# A minibinder on the C-terminal helices of a UPF0122 protein

The surface covered on the target, UPF0122 protein GX082_06655 from Eubacteriales, consists of two helices and their connecting loop. Leucines and isoleucines form its hydrophobic middle, bordered by lysines on one helix and glutamates on the other. A 67-residue minibinder lays two of its own helices against it.

Target sequence: MDMKEVVRIGLLMDLYENLLTERQRDIMHQYINEDFSLNEISELTGVTRQAAHDTVKKSIHRLERFEKALGLIKHNDELRQKLKNIKEKLNDAGVRIADKELDELISEI

Starting binder: SKYSDEEKNEIVIENMKVFDKLIEQYSNKKIFKKALVVLESIEDYVKDKDKDEFERIREILKIKANQ

The two are predicted to dock like this:
Amino acid sequence: MDMKEVVRIGLLMDLYENLLTERQRDIMHQYINEDFSLNEISELTGVTRQAAHDTVKKSIHRLERFEKALGLIKHNDELRQKLKNIKEKLNDAGVRIADKELDELISEI
Amino acid sequence: SKYSDEEKNEIVIENMKVFDKLIEQYSNKKIFKKALVVLESIEDYVKDKDKDEFERIREILKIKANQ
Repeated sequence: MDMKEVVRIGLLMDLYENLLTERQRDIMHQYINEDFSLNEISELTGVTRQAAHDTVKKSIHRLERFEKALGLIKHNDELRQKLKNIKEKLNDAGVRIADKELDELISEI
Repeated sequence: SKYSDEEKNEIVIENMKVFDKLIEQYSNKKIFKKALVVLESIEDYVKDKDKDEFERIREILKIKANQ
């Protein structure tokens, strides 16, 4: 799994993890947040490596279905892009702004 | 500057509209504190016709930044 995919799954977890079952959430925290391998998850939870893999895949699929229905990542991305465009326009226009706070705002949403 | 005063005002108004959307969609006071600092930094560019809208957004951000 590449870094872009890991980042996206982390964003999905931040938004939607409370909509997963407790088991799905716990395994996803181990896999994504703790960076445990499927073998390590298997040892920690007592399930087979294949069962841990299936739980991760089902959880990611479920998170993506929530995003398809609710669009929170898409909406946040659109808002962030609007702020970046406004920052560029304000700077180009010579309008003095609180650039640091705007950059921090863009990074936190 | 390559921008007229009207063009600068339009960009400032666009910024205010984006902050209105922030108010509707977020509850994080740190976001609102930073948005307030940014909003106040552009105050001198807000024309009289838009002052009421500017003050409305400022007051909401103040309240949310302190909740």

The binder's first helix runs along target L79, I86 and K89, and its second along target E101, L105 and E108. Numbers above 67 belong to the target, and lower ones to the binder unless stated otherwise. All structures and binding effects here are computed predictions, not measurements. Each mutant is built on the baseline, the best design so far.

## The ends of the first helix and their surroundings

The first mutant combines I to Q at position 11, A to L at position 35 and V to N at position 37. I11 rests on target K89 and L90, A35 grazes L105, and V37 meets E101. Predicted affinity, with the baseline as reference, decreases sharply. No reliable bound arrangement emerges. A polar amide may suit L90 poorly, but any of the edits could be responsible.

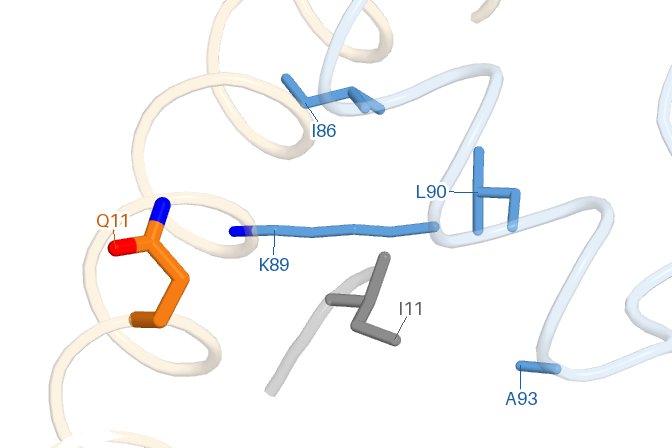
I to Q at position 11, overlaid on the baseline pose, with the old side chain gray, the new orange, and target I86, K89, L90 and A93 blue. Here and below, any dashes link polar atoms that lie close in one sampled model; the text follows the consensus of the predictions, so the two can differ.

Next come Y to F at position 3 and I to V at position 11. Y3 touches target D92 and A93, while I11 touches K89 and L90. This form is predicted to perform worse than the baseline. Both replacements keep those partners, and although I31 loses I109, the contacts offer no clear explanation.

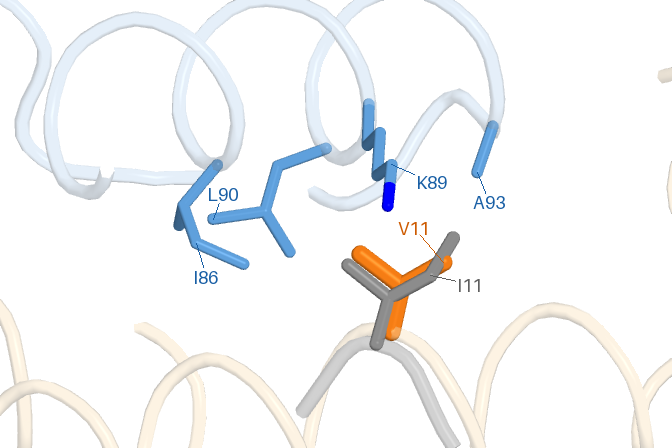
I to V at position 11, beside target I86, K89, L90 and A93.

Y to A at position 3 is paired with Y to F at position 26. Y3 lies against D92 and A93; Y26, in the loop between the helices, touches N76, L79 and I109 and hydrogen-bonds to N76. Predicted affinity goes up, and both edits enter the baseline. A3 keeps only A93, while F26 keeps its packing without the hydrogen bond. A plain ring may suit these largely hydrophobic neighbors, though neither edit is tested alone.

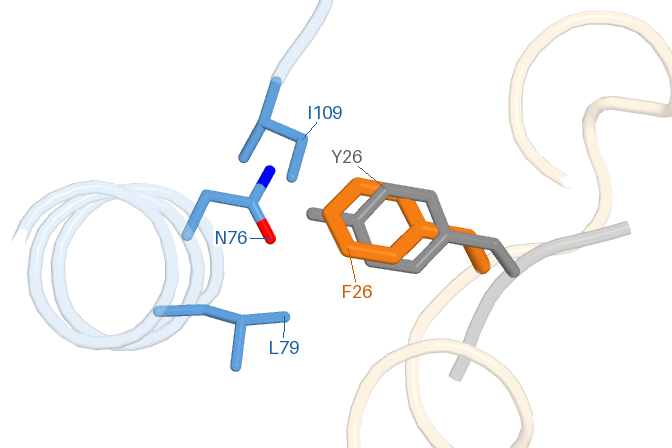
Y to F at position 26, beside target N76, L79 and I109.

## The hydrophobic middle and its charged borders

K to R at position 34 alters a lysine that lies across E104, L105 and E108, forming a salt bridge with E108. Computed affinity is maintained, and the baseline stands. R34 touches only E104 and L105, which suggests that the salt bridge contributes little.

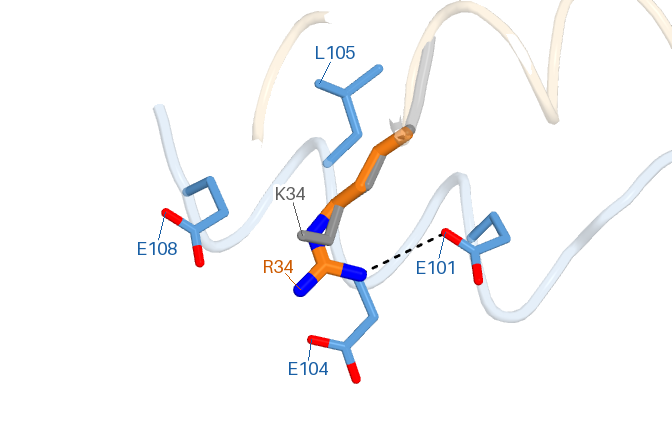
K to R at position 34, beside target E101, E104, L105 and E108.

A to G at position 3 comes with F to W at position 19. A3 touches A93, and F19 sits against L83 and L105. The mutant is expected to bind more weakly than the baseline. G3 makes no lasting contact, W19 keeps both leucines, and L22 loses I109. Either glycine's flexibility or tryptophan's bulk could be the cause.

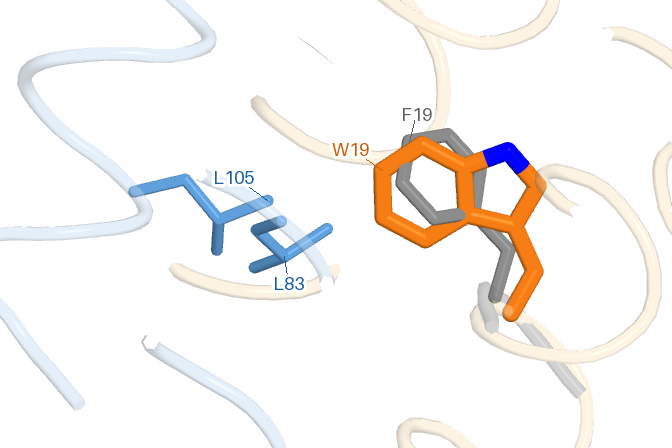
F to W at position 19, beside target L83 and L105.

Now consider L to Q at position 22, F to L at position 26 and V to L at position 37. L22 touches L79, L105 and I109; F26 touches N76, L79 and I109; V37 meets E101. Predicted affinity goes down steeply, and the binder cannot be placed reliably. Putting a polar group where leucine spans both target helices is one plausible cause.

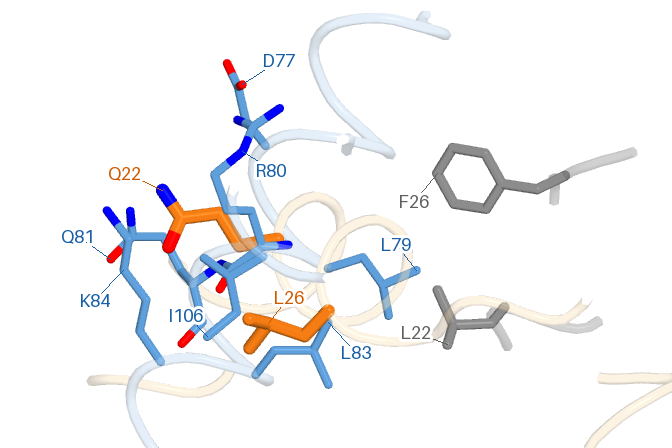
L to Q at position 22 and F to L at position 26, overlaid on the baseline pose near target L79, R80, L83 and I106.

I to V at position 42 shortens a side chain resting on I97 in the target's loop. Modelled affinity holds at about the baseline's level, and the edit is not kept. Valine still reaches I97, so the extra carbon seems dispensable.

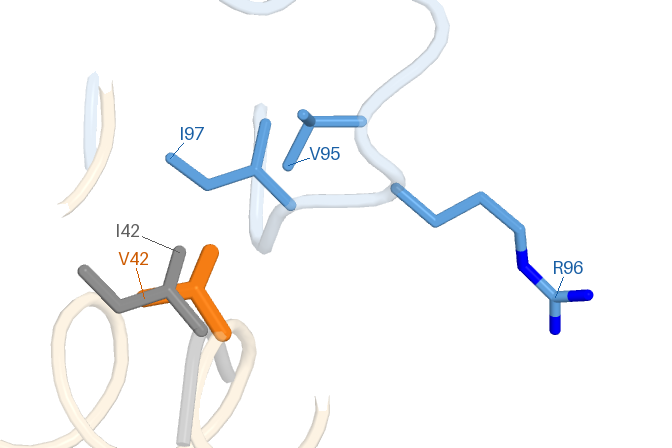
I to V at position 42, beside target V95, R96 and I97.

Another mutant carries E to D at position 14, V to I at position 18 and F to W at position 26. E14 touches I86 and pairs with K89; V18 contacts L79, K82, L83 and I86; F26 contacts N76, L79 and I109. This form performs worse than the baseline in prediction. D14 loses the salt bridge and only grazes I86, I18 loses L79, and W26 keeps its partners. Aspartate may be too short, or the larger residues may fit less well.

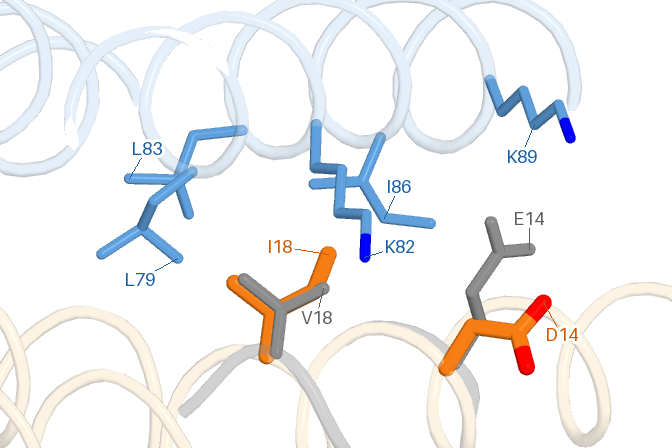
V to I at position 18 and E to D at position 14, beside target L79, K82, L83, I86 and K89.

I to V at position 31 accompanies S to V at position 41. I31 touches L105, while S41 lies on I97 and A98 and hydrogen-bonds to the A98 backbone. Predicted affinity stays about the same, and neither edit is kept. V31 meets E108 instead, and V41 loses the hydrogen bond but adds E101. Gains and losses in packing may cancel.

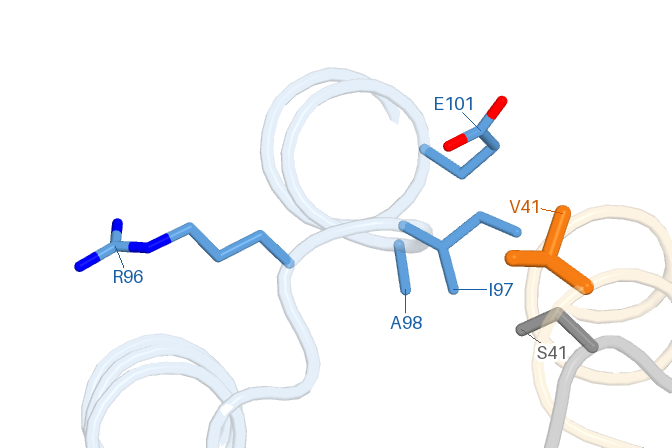
S to V at position 41, beside target R96, I97, A98 and E101.

I to V at position 11 returns with A to I at position 35 and V to M at position 37. I11 touches K89 and L90, A35 grazes L105, and V37 meets E101. Relative to the baseline, computed affinity decreases. V11 and M37 keep their partners, but as I35 settles on L105, F19 and L22 lose it. Bulk at position 35 may displace more useful packing.

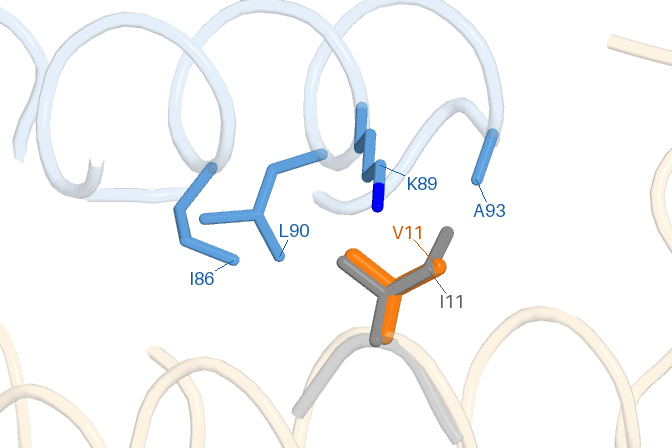
I to V at position 11, beside target I86, K89, L90 and A93.

Take S to G at position 1, I to N at position 11 and A to L at position 35. S1 brushes D92, I11 covers K89 and L90, and A35 scarcely reaches L105. This form is predicted to perform far worse than the baseline. The binder shifts: G1 has no stable partner, N11 keeps only K89, L35 presses on L105, and K8 leaves A93 and V95. Both mutants with an amide at position 11 also carry L35, so polarity and crowding cannot be separated as causes.

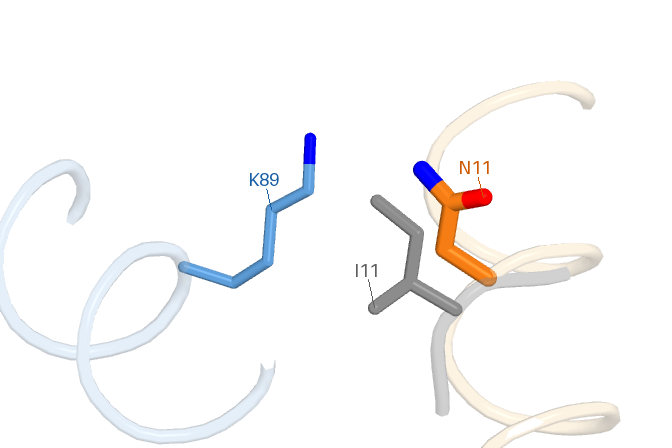
I to N at position 11 near target K89, with the baseline overlaid on the new pose.

Y replaces K in the next mutant, K to Y at position 34, where lysine lies over E104 and L105 and pairs with E108. Predicted affinity goes up, and Y34 joins the baseline. The ring covers all three and reaches E101. Elsewhere, Q25 gains a hydrogen bond to H75, and N28 one to E108. Since arginine brings no gain here, broad aromatic packing probably matters more than positive charge.

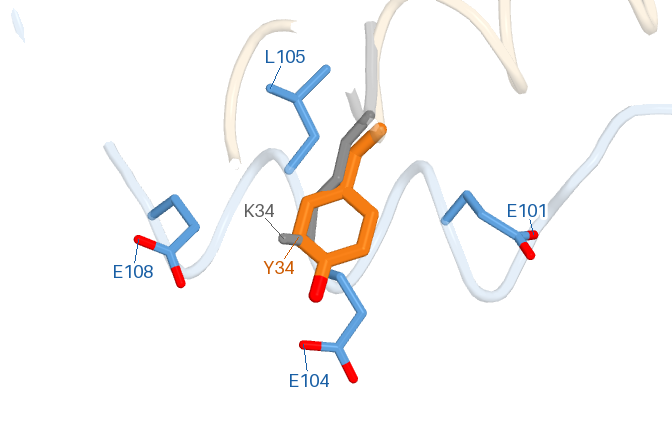
K to Y at position 34, beside target E101, E104, L105 and E108.

## Along the first helix and around the turn

K to Y at position 8 replaces a lysine lying against A93 and V95. Expected affinity decreases from the baseline. Y8 finds no lasting contact, A3 loses A93, and E14 loses I86 and K89. A flexible chain apparently fits this spot better than a rigid ring.

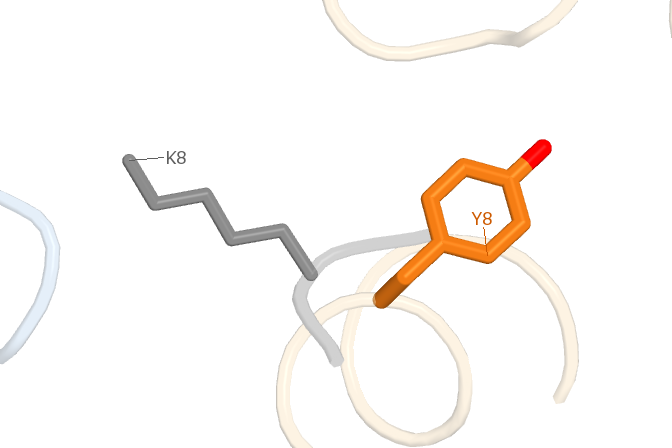
K to Y at position 8, with the baseline overlaid on the new pose and no target residue near enough to draw.

N to I at position 15 changes a polar residue that touches I86. This form is predicted to perform on a par with the baseline and is not kept. I15 adds L90 while K8 loses A93, possibly an even trade.

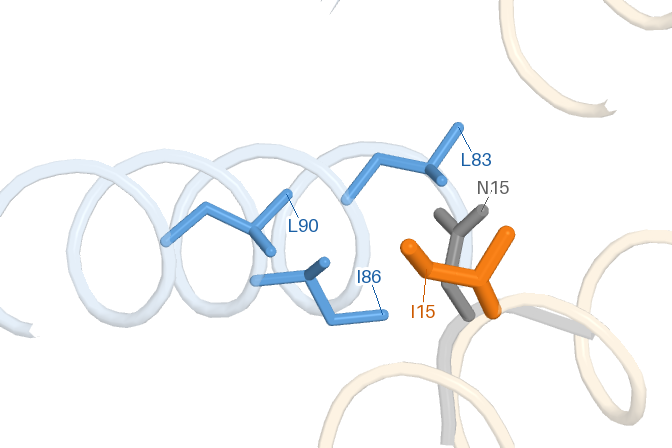
N to I at position 15, beside target L83, I86 and L90.

F to R at position 26 comes with I to E at position 31. F26 touches N76, L79 and I109, and I31 now touches L105 and E108. Predicted affinity goes down sharply. The binder moves, and I11 loses K89 and L90. R26 hydrogen-bonds to the backbone of the target's D14, while E31 pairs with R80 and touches L83 and I109. These polar bonds probably cannot repay the cost of bringing charges into a hydrophobic patch.

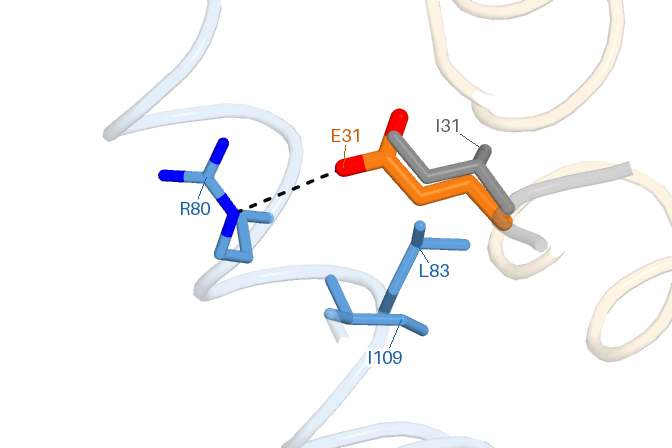
I to E at position 31 near target R80, L83 and I109, with the baseline overlaid on the new pose.

Next are I to A at position 11, N to L at position 15 and Q to E at position 25. I11 touches K89 and L90, N15 touches I86, and Q25 hydrogen-bonds to H75. Modelled affinity increases over the baseline, and all three edits carry forward. Each new residue keeps the same partners, so contacts alone do not explain the gain. Leucine may suit hydrophobic I86, and glutamate may accept a stronger hydrogen bond from H75.

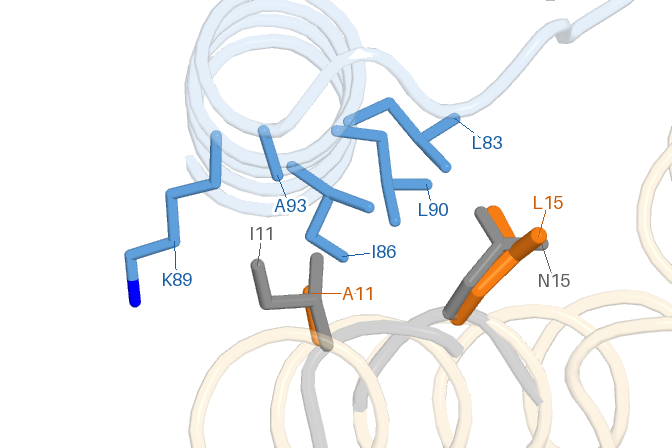
I to A at position 11 and N to L at position 15, beside target L83, I86, K89, L90 and A93.

K to N at position 2 accompanies A to L at position 11. K2 has no regular partner, and A11 touches K89 and L90. In prediction, this form performs about as well as the baseline, which stays unchanged. L11 keeps both partners, while E14 loses its salt bridge. Size alone seems not to govern position 11.

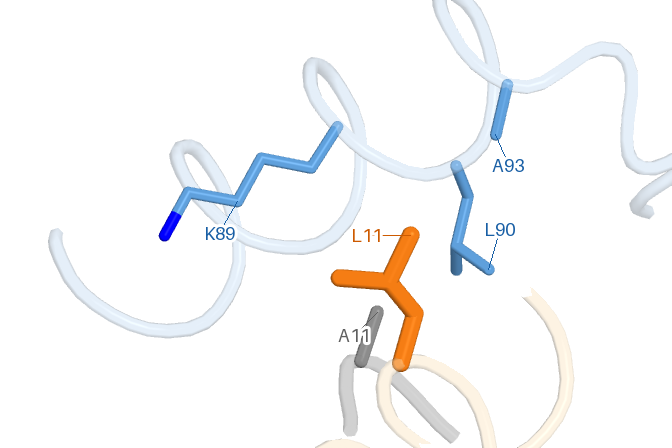
A to L at position 11, beside target K89, L90 and A93.

E to M at position 14 is paired with L to A at position 22. E14 touches I86 and pairs with K89, while L22 rests on L105 and I109. Predicted affinity goes down. M14 touches both partners without a salt bridge, and A22 no longer holds contact with the target. Lost hydrophobic packing is a likely cause, though the missing charge may contribute.

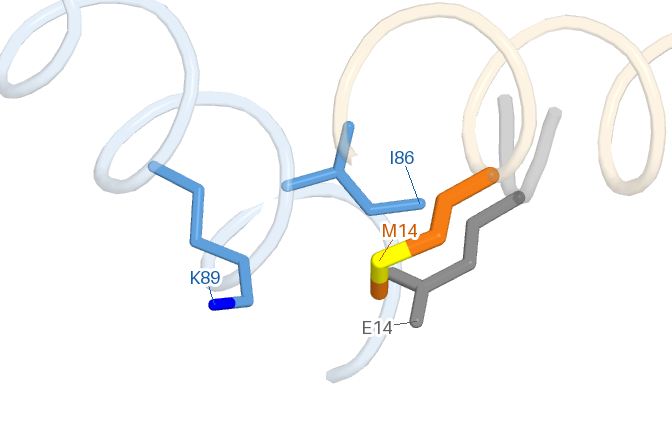
E to M at position 14, beside target I86 and K89.

Consider K to S at position 30, I to R at position 31 and Y to L at position 45. K30 touches E108, I31 touches L105 and E108, and Y45 touches V95. Computed affinity decreases greatly from the baseline. S30 hydrogen-bonds to E108, R31 bonds to its backbone and adds I109, and L45 keeps V95. However, L22 loses L105 and I109, and F26 loses L79, suggesting that arginine disrupts the hydrophobic cluster.

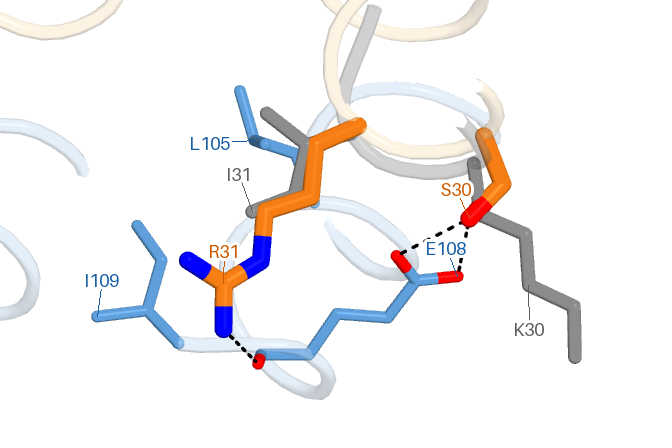
I to R at position 31 and K to S at position 30, beside target L105, E108 and I109.

## The whole interface

The best design carries A3, A11, L15, E25, F26 and Y34, and is predicted to bind far better than the start, with a confidently modelled interface.

Its sequence: SKASDEEKNEAVIELMKVFDKLIEEFSNKKIFKYALVVLESIEDYVKDKDKDEFERIREILKIKANQ

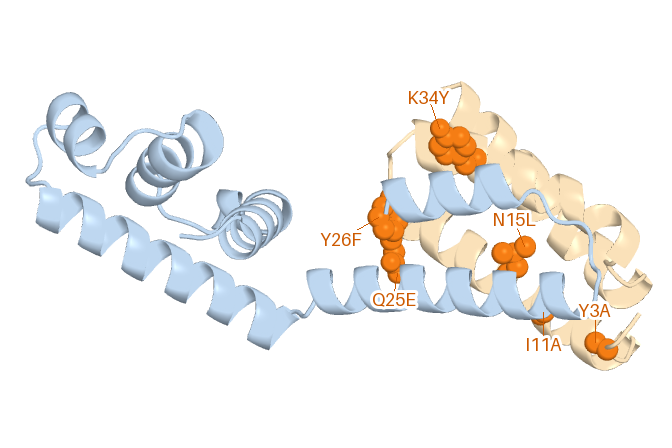
The whole complex, with the target pale blue, the binder pale orange, and side chains that differ from the start as orange spheres.

The predictions favor a hydrophobic cluster of binder F19, L22, F26 and I31 over target L79, L105 and I109. At its borders they favor tyrosine at position 34, lying across the target's glutamates, and lysine rather than tyrosine at position 8. Glutamates at positions 14 and 25, facing K89 and H75, and leucine at position 15, facing I86, are supported only by combined edits. Position 11 accepts alanine or leucine, and position 42 isoleucine or valine.

The predictions disfavor mutants with a charge at position 26 or 31, a small or polar residue at 22, tryptophan at 19 or 26, an amide or valine at 11, or bulk at 35, although each of these appears only alongside other edits. Above all, they favor keeping the hydrophobic middle covered, even over gaining new hydrogen bonds or salt bridges.